# Side-chain swaps at the interface of a nanobody and a Silvimonas acetyltransferase

The target was a GNAT superfamily N-acetyltransferase from Silvimonas, possibly a single domain of it.

Target sequence: MSAQAAFVCLPVSPADLEDLCEIRVQAMQPSLARLGRFDDARARQRFRDQFQPAFTWLISVNDTRAGFYCLIRQDKAFYLQNLYLLPAMSGQGLGSAVLQSILAQADSAGLPVHLEVLIESDAARFYERHGFAKLREDGVDLYYQRAAAVLQP

Starting nanobody, numbered sequentially along the chain: QVQLQESGGGLVQAGGSLRLSCAASERDDSIKYMGWFRQGPGKEREFAAAIRLLFGVTYYADSVKGRFTISRDNDKNTVYLQMNSLKPDDTAVYYCAALRAGGDSDIVDPSDYNYWGQGTQVTVSS

Co-folded model of the target and the binder:
Amino acid sequence: MSAQAAFVCLPVSPADLEDLCEIRVQAMQPSLARLGRFDDARARQRFRDQFQPAFTWLISVNDTRAGFYCLIRQDKAFYLQNLYLLPAMSGQGLGSAVLQSILAQADSAGLPVHLEVLIESDAARFYERHGFAKLREDGVDLYYQRAAAVLQP
Amino acid sequence: QVQLQESGGGLVQAGGSLRLSCAASERDDSIKYMGWFRQGPGKEREFAAAIRLLFGVTYYADSVKGRFTISRDNDKNTVYLQMNSLKPDDTAVYYCAALRAGGDSDIVDPSDYNYWGQGTQVTVSS
Repeated sequence: MSAQAAFVCLPVSPADLEDLCEIRVQAMQPSLARLGRFDDARARQRFRDQFQPAFTWLISVNDTRAGFYCLIRQDKAFYLQNLYLLPAMSGQGLGSAVLQSILAQADSAGLPVHLEVLIESDAARFYERHGFAKLREDGVDLYYQRAAAVLQP
Repeated sequence: QVQLQESGGGLVQAGGSLRLSCAASERDDSIKYMGWFRQGPGKEREFAAAIRLLFGVTYYADSVKGRFTISRDNDKNTVYLQMNSLKPDDTAVYYCAALRAGGDSDIVDPSDYNYWGQGTQVTVSS
């Protein structure tokens, strides 16, 4: 598929915080604005407060920052906290290729993947195409699980 | 209405350990996070740790990272804070708090939390 061989995932450090924060705000701004709750300073502060560089990976295409994700492994599941692409990188298959790489890691470990998306975001359809099923919603977020791979006898 | 009750506070020597518990009076699936805040003498209440109840994801303030561990038992509606390598600066009233699902909530901002316990005193002697 497109973009499969063109990206690398690089570790980040605390020094990358502000660059990643900017990527997230740009990726999320349309969805937050539709909900009537966009507050740029507050969105940036929430990211800073929840930033976990040890679990965060920069997505790079041709030495250009394209996005990032945060994948946290717990004892019984992976939690995909953030997967954001800059708008210019969307619609080119990169998101699917990155997600497939994440799911391959989860399959190797035999673990499910959990995530949350904004209720009115287009991201819900994206994850559903990759085998995620809705567990519940809370008026703001949809909660999704991609079940662990079924072991063959 | 969910009520939160802390226990496990006390006096401990520096380098020691304590385990705090916070029991919720009933299950409330609208609660997204439970966490611990602390208020030292003459200081404002500050974030220590939180756990995302559904998925078990944990978050820590830099000042406690590596020494404190938050965990949960969803069947008992209880969260725990294991505090190791305690320092005199950890002396505070520790408050359990719960944050309901909602828009732009920030897990480190005490004003975003909906339910609070009465607090339990932790005193670390030098």

All structures, and all judgements of whether a swap strengthened, weakened or preserved binding, were computed rather than measured.

## CDR3 and the target's helices

The first step was Val108His, at a CDR3 valine that rested against the target's Asp49. After this swap, the binder was predicted to hold the target far more loosely than did the parent, the best design so far. No reliable pose emerged, so the reason was unclear, though histidine may have been too bulky or polar.

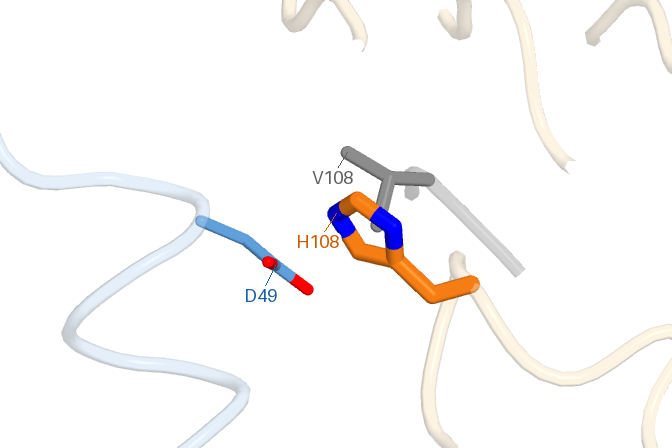
Val108His is shown beside Asp49, with the old side chain gray, the new one orange and target residues blue. Here and below, any dashes link polar atoms that lie close in one sampled model; the text counts only contacts that most of the models share.

Ile107Lys replaced a side chain lying against the target's Gln50. For this swap, predicted binding was lower. The complex could not be modelled with confidence; a charged, flexible chain was perhaps a poor substitute for nonpolar packing.

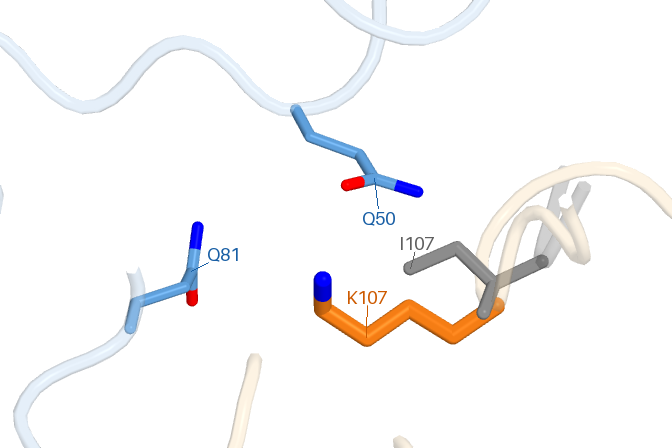
Ile107Lys is shown with the target's Gln50 and Gln81.

Asp104Asn neutralized a residue that formed a salt bridge with the target's Arg42 and backbone hydrogen bonds to Arg42 and Arg46. The prediction classed it as affinity-neutral. Asn104 kept only the backbone bond to Arg42, while the binder's Ser105 took up one to Arg46, suggesting that the charge was dispensable. The parent was retained.

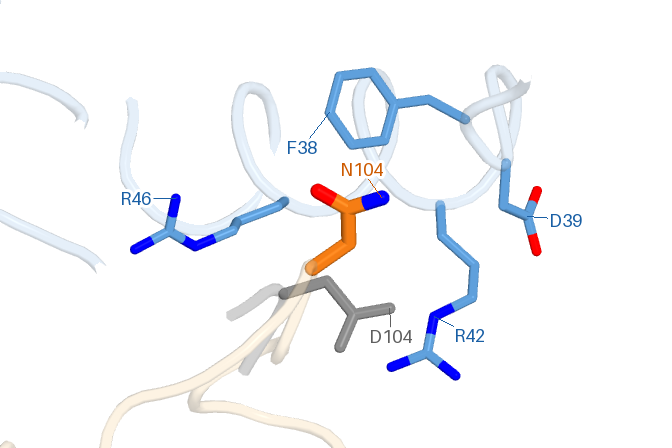
Asp104Asn is shown with the target's Phe38, Asp39, Arg42 and Arg46.

Val108Ser put a small hydroxyl side chain where valine met the target's Asp49. If the binder took on this swap, its engagement was expected to be severely impaired. Again no dependable pose was found. With serine faring as poorly as histidine, the site appeared to need valine's nonpolar character or branched shape.

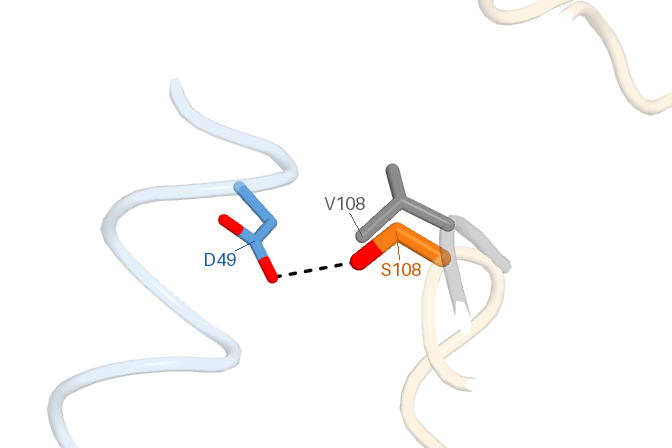
Val108Ser is shown beside the target's Asp49.

Gly103Tyr added a ring where glycine only grazed the target's Arg37 and Val140. The binder was then predicted to hold on more tightly than the parent. Tyr103 lay against the target's Arg37, Leu118 and Val140, probably covering greasy surface that glycine had left open. This design became the parent.

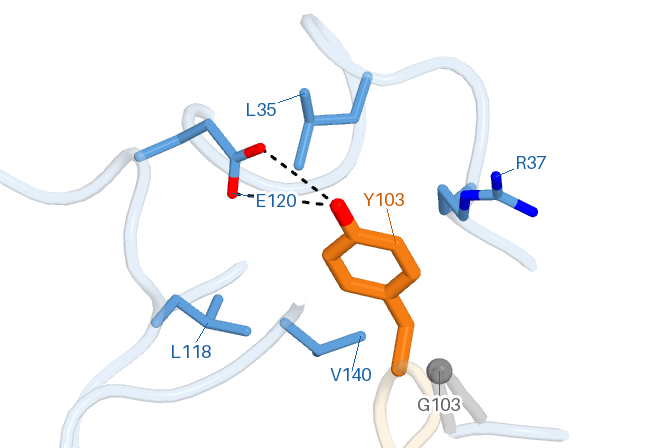
Gly103Tyr is shown with the target's Leu35, Arg37, Leu118, Glu120 and Val140.

## CDR1 and the far end of CDR3

Lys32Asn removed the CDR1 lysine's salt bridges to the target's Glu116 and Asp141. Computed binding was much lower, and the binder could not be placed reliably. A short, neutral amide presumably could neither reach nor balance these acids.

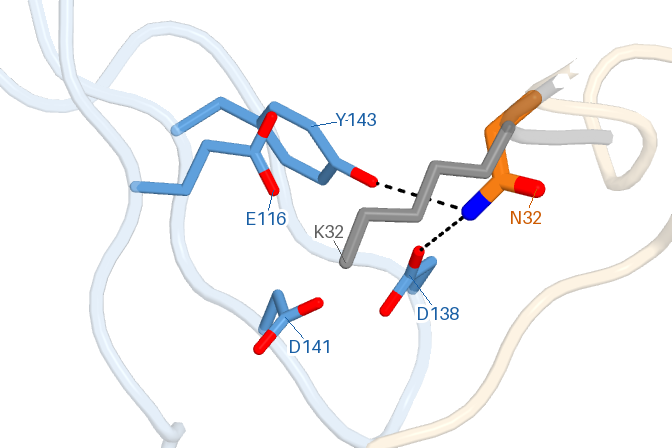
Lys32Asn is shown with the target's Glu116, Asp138, Asp141 and Tyr143.

Ile107Phe + Pro110Glu changed the isoleucine against the target's Gln50 and a proline with no lasting target contact. The pair was predicted to be affinity-enhancing and was carried forward. Phe107 still met Gln50, and Glu110 made no stable contact. Elsewhere, the binder's Phe55 reached the target's Leu135, and its Tyr59 left Gln50. A broad ring may have suited the glutamine's flat amide, but neither swap could be credited alone.

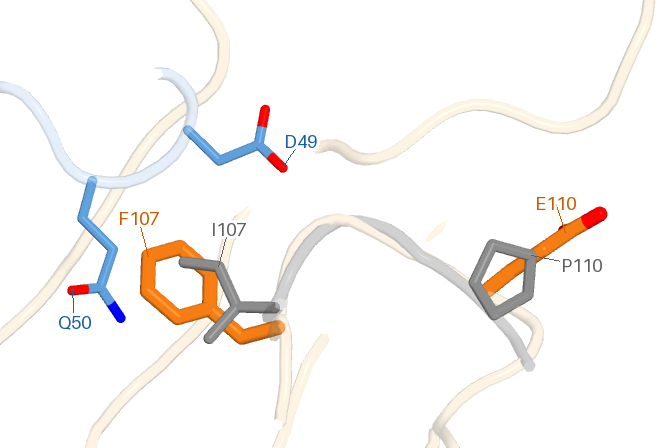
Ile107Phe + Pro110Glu is shown with the target's Asp49 and Gln50.

Asp29Glu lengthened a CDR1 acid that only brushed the target's Arg136. Engagement was expected to be preserved. Glu29 formed a salt bridge with Arg136, but water may have competed with the pairing enough to cancel any benefit. The swap was not kept.

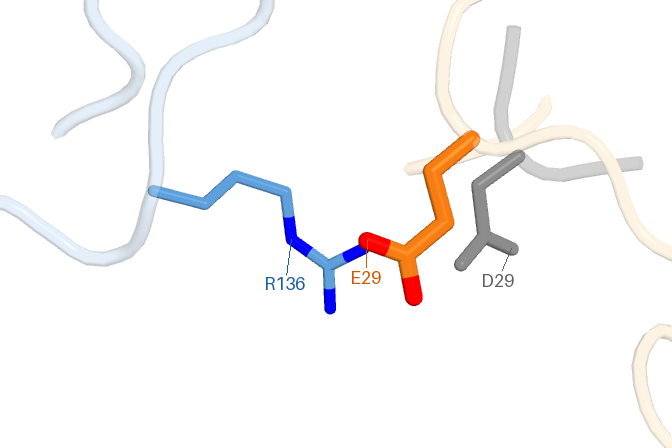
Asp29Glu is shown beside the target's Arg136.

## Around CDR2 and the target's strands

Tyr59Ser + Val108Lys altered a tyrosine that touched the target's Gln52 and hydrogen-bonded to Gln81, along with the valine at the target's Asp49. After these swaps, the modelled hold was far looser than the parent's. No trustworthy pose resulted. Losing Val108 might have sufficed, given the earlier steps, although the effects could not be separated.

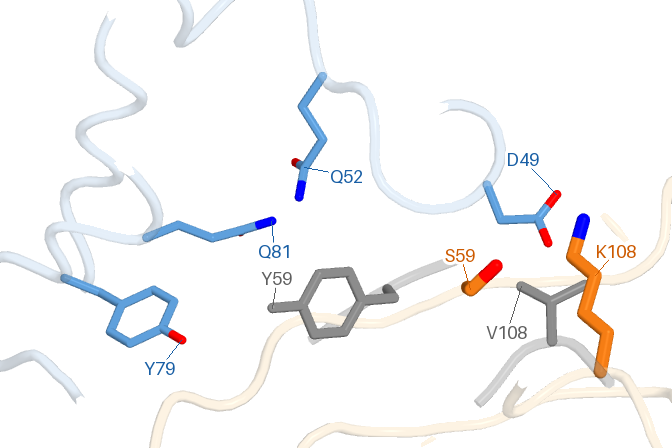
Tyr59Ser + Val108Lys is shown with the target's Asp49, Gln52, Tyr79 and Gln81.

Tyr59Gln changed only that tyrosine, the partner of the target's Gln52 and Gln81. Predicted binding was steady, and the parent stood. Gln59 made just glancing contact with the target's Gln50, Gln52 and Gln81, while the binder's Arg52 left the target's Tyr143 and hydrogen-bonded to Tyr79. The ring at position 59 therefore seemed inessential.

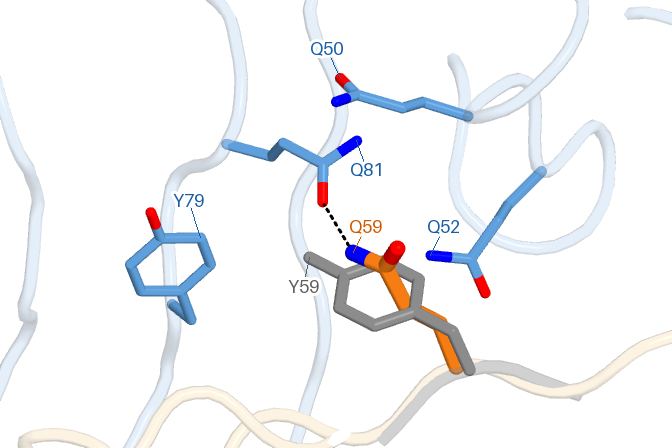
Tyr59Gln is shown with the target's Gln50, Gln52, Tyr79 and Gln81.

Val57Phe + Ser105Gln enlarged a valine against the target's Tyr79 and a serine that skimmed Arg42 and Arg46. The computation classed the pair as affinity-reducing. Phe57 spread over the target's Gln74, Ala77, Phe78, Tyr79 and His114, and Gln105 made a backbone bond to Arg46. The binder's Thr58 replaced Phe55 in a backbone bond to the target's Gln74, and Tyr59 lost its bond to Gln81. The ring may have displaced CDR2, though neither swap was tested alone.

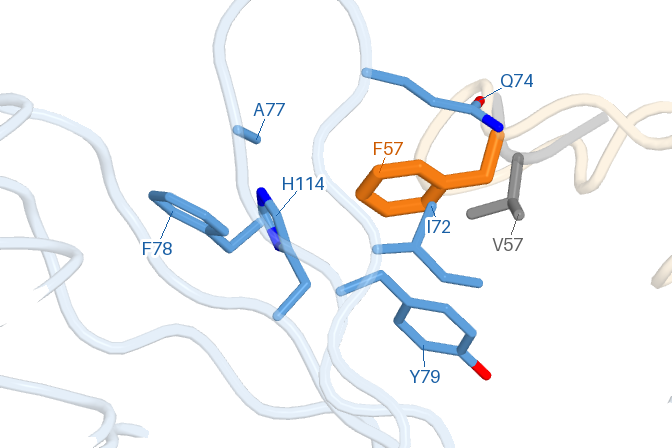
Val57Phe is shown with the target's Ile72, Gln74, Ala77, Phe78, Tyr79 and His114.

Arg52Leu removed an arginine that formed a salt bridge with the target's Glu116 and both contacted and hydrogen-bonded to Tyr143. With leucine there, engagement was expected to be greatly enhanced, and this design became the parent. Leu52 settled against the target's Tyr79, and the binder's Phe55 reached Leu115. This aromatic patch probably preferred a nonpolar neighbour to a charge that was costly to bury, especially as the binder's Lys32 already paired with Glu116.

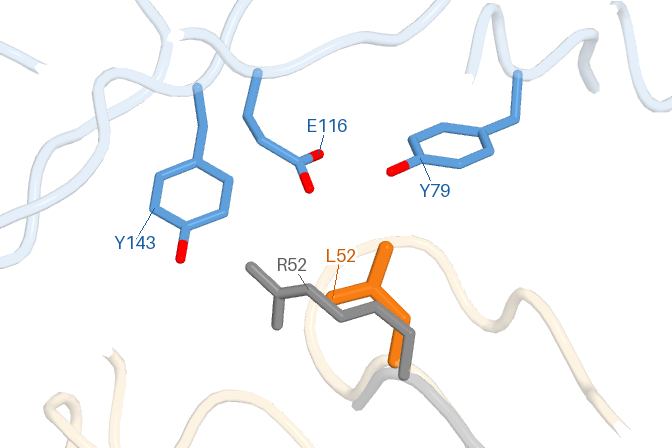
Arg52Leu is shown with the target's Tyr79, Glu116 and Tyr143.

## The CDR2 and CDR3 contact surfaces

Ser105Ile replaced a serine whose backbone now hydrogen-bonded to the target's Arg46. Afterwards, the binder was predicted to hold on about as tightly as the parent, which was retained. Ile105 only grazed the target's Arg42 and Arg46, and the binder's Phe55 and Ala101 lost contact with Leu115 and Val140, respectively. These contacts apparently mattered little.

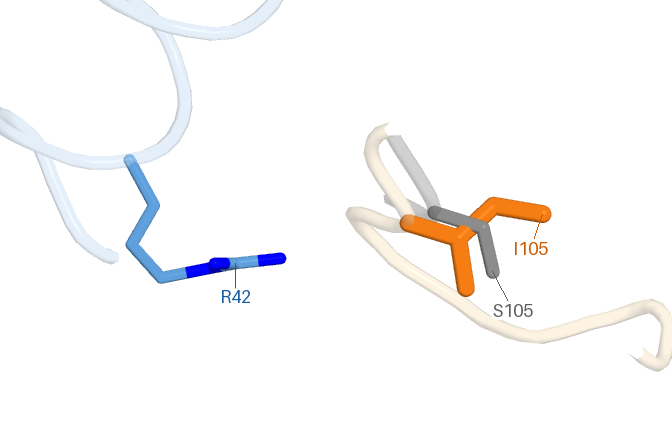
Ser105Ile is shown beside the target's Arg42.

Phe55Leu + Val108Pro changed the valine at the target's Asp49 and a ring nestled among its Tyr79, His114, Leu115, Leu135 and Tyr143, with a backbone bond to Gln74. For this pair, computed binding was far lower. No credible pose was obtained. Proline could have distorted CDR3, and leucine could have underfilled the ring's site.

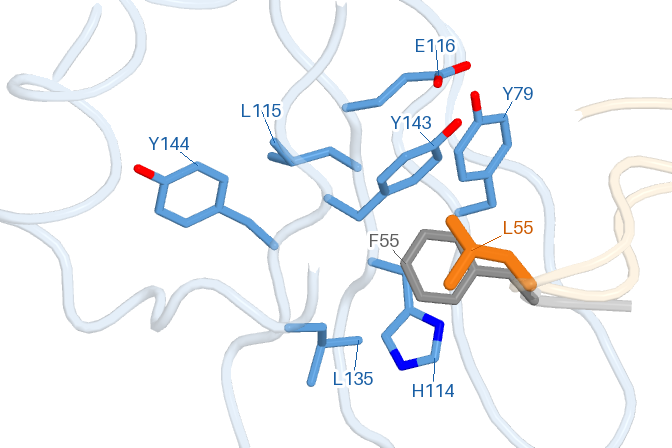
Phe55Leu is shown with the target's Tyr79, His114, Leu115, Glu116, Leu135, Tyr143 and Tyr144.

Tyr103Ile exchanged the ring that, in the current parent, lay against the target's Leu118. The swap was predicted to be affinity-neutral and was not adopted. Ile103 met the target's Leu35 and Arg37 instead, implying that hydrophobic bulk counted for more here than aromaticity.

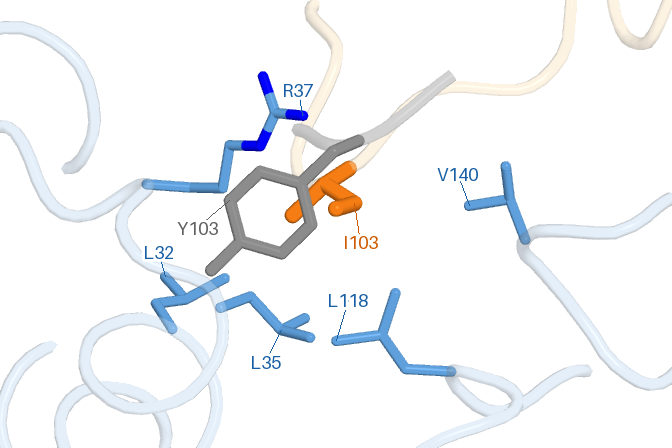
Tyr103Ile is shown with the target's Leu32, Leu35, Arg37, Leu118 and Val140.

Leu52Phe + Ala101Ile enlarged the leucine at the target's Tyr79 and an alanine touching Asp138 and Val140. Engagement was expected to be preserved, so the parent stayed. Phe52 met both Tyr79 and Tyr143 of the target, and Ile101 kept alanine's partners. However, the binder's Asp29 lost a salt bridge it had by then formed with Arg136, and Phe55 left Leu115. Gains and losses may have cancelled.

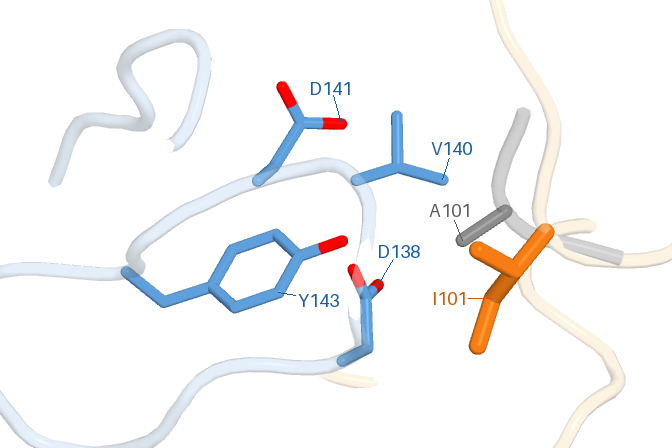
Ala101Ile is shown with the target's Asp138, Val140, Asp141 and Tyr143.

Phe55Leu was then made alone, in the site lined by the target's Tyr79, His114, Leu115, Leu135 and Tyr143. The modelled hold was looser than the parent's. Leu55 kept Tyr79, His114 and Tyr143 but lost Leu115, Leu135 and the backbone bond to Gln74, probably because it filled the site less fully. The milder decline suggested that Val108Pro had contributed to the earlier, larger one.

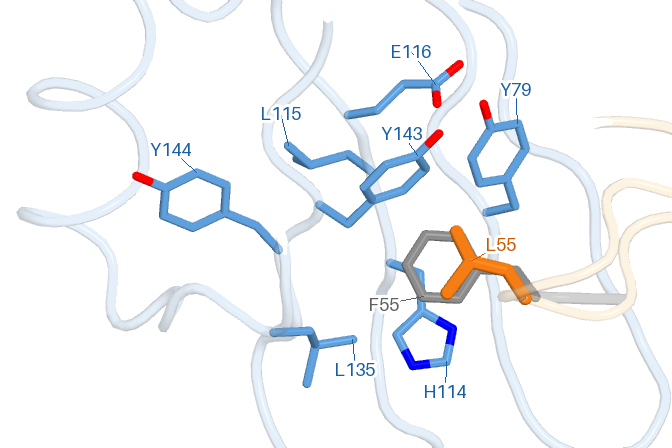
Phe55Leu alone is shown with the target's Tyr79, His114, Leu115, Glu116, Leu135, Tyr143 and Tyr144.

Asp106Arg reversed the charge of a residue touching the target's Arg46 and, despite their like charge, Asp49. Predicted binding was steady, and the swap was set aside. Arg106 formed a salt bridge with Asp49 and lay along the target's Arg42, Gln45 and Arg46, while the binder's Tyr59 and Phe107 gained contact with Gln50 and Asp49, respectively. Closeness to Arg42 probably traded one repulsion for another.

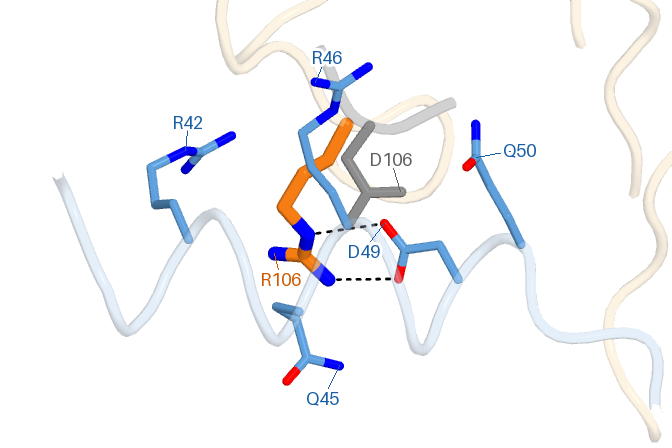
Asp106Arg is shown with the target's Arg42, Gln45, Arg46, Asp49 and Gln50.

## The interface as a whole

The best design carried Arg52Leu + Gly103Tyr + Ile107Phe + Pro110Glu. It was predicted to bind far better than the starting nanobody, with a confidently modelled interface.

Final sequence: QVQLQESGGGLVQAGGSLRLSCAASERDDSIKYMGWFRQGPGKEREFAAAILLLFGVTYYADSVKGRFTISRDNDKNTVYLQMNSLKPDDTAVYYCAALRAGYDSDFVDESDYNYWGQGTQVTVSS

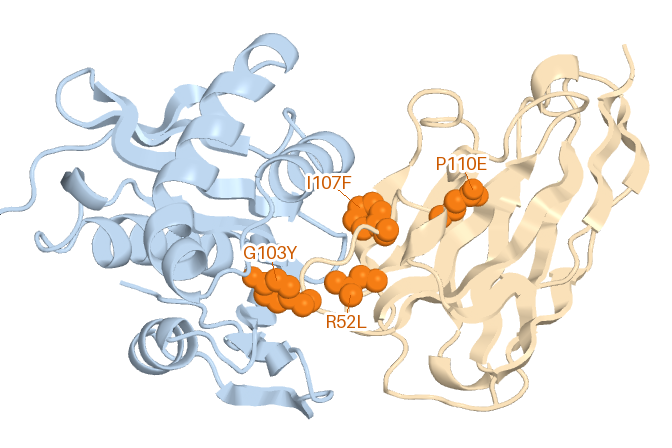
The final complex is shown with the target pale blue, the binder pale orange and side chains that differ from the start as orange spheres.

The predictions favoured nonpolar side chains over the target's strands: leucine rather than arginine at binder position 52, against Tyr79, and phenylalanine at 55, among Tyr79, His114, Leu135 and Tyr143. They also favoured hydrophobic bulk, tyrosine or isoleucine, at 103. Along the target's helix, they supported Val108 against Asp49 and a nonpolar residue at 107 against Gln50, where phenylalanine was tested only alongside Glu110. The charge with the clearest support was the binder's Lys32, paired with Glu116 and Asp141.

Binder positions 29, 59, 104, 105 and 106 tolerated some change, and new salt bridges from 29 or 106 brought no predicted gain. The predictions argued against replacing Val108 or Lys32, shrinking Phe55, putting lysine at 107, or enlarging 57 and 105 together.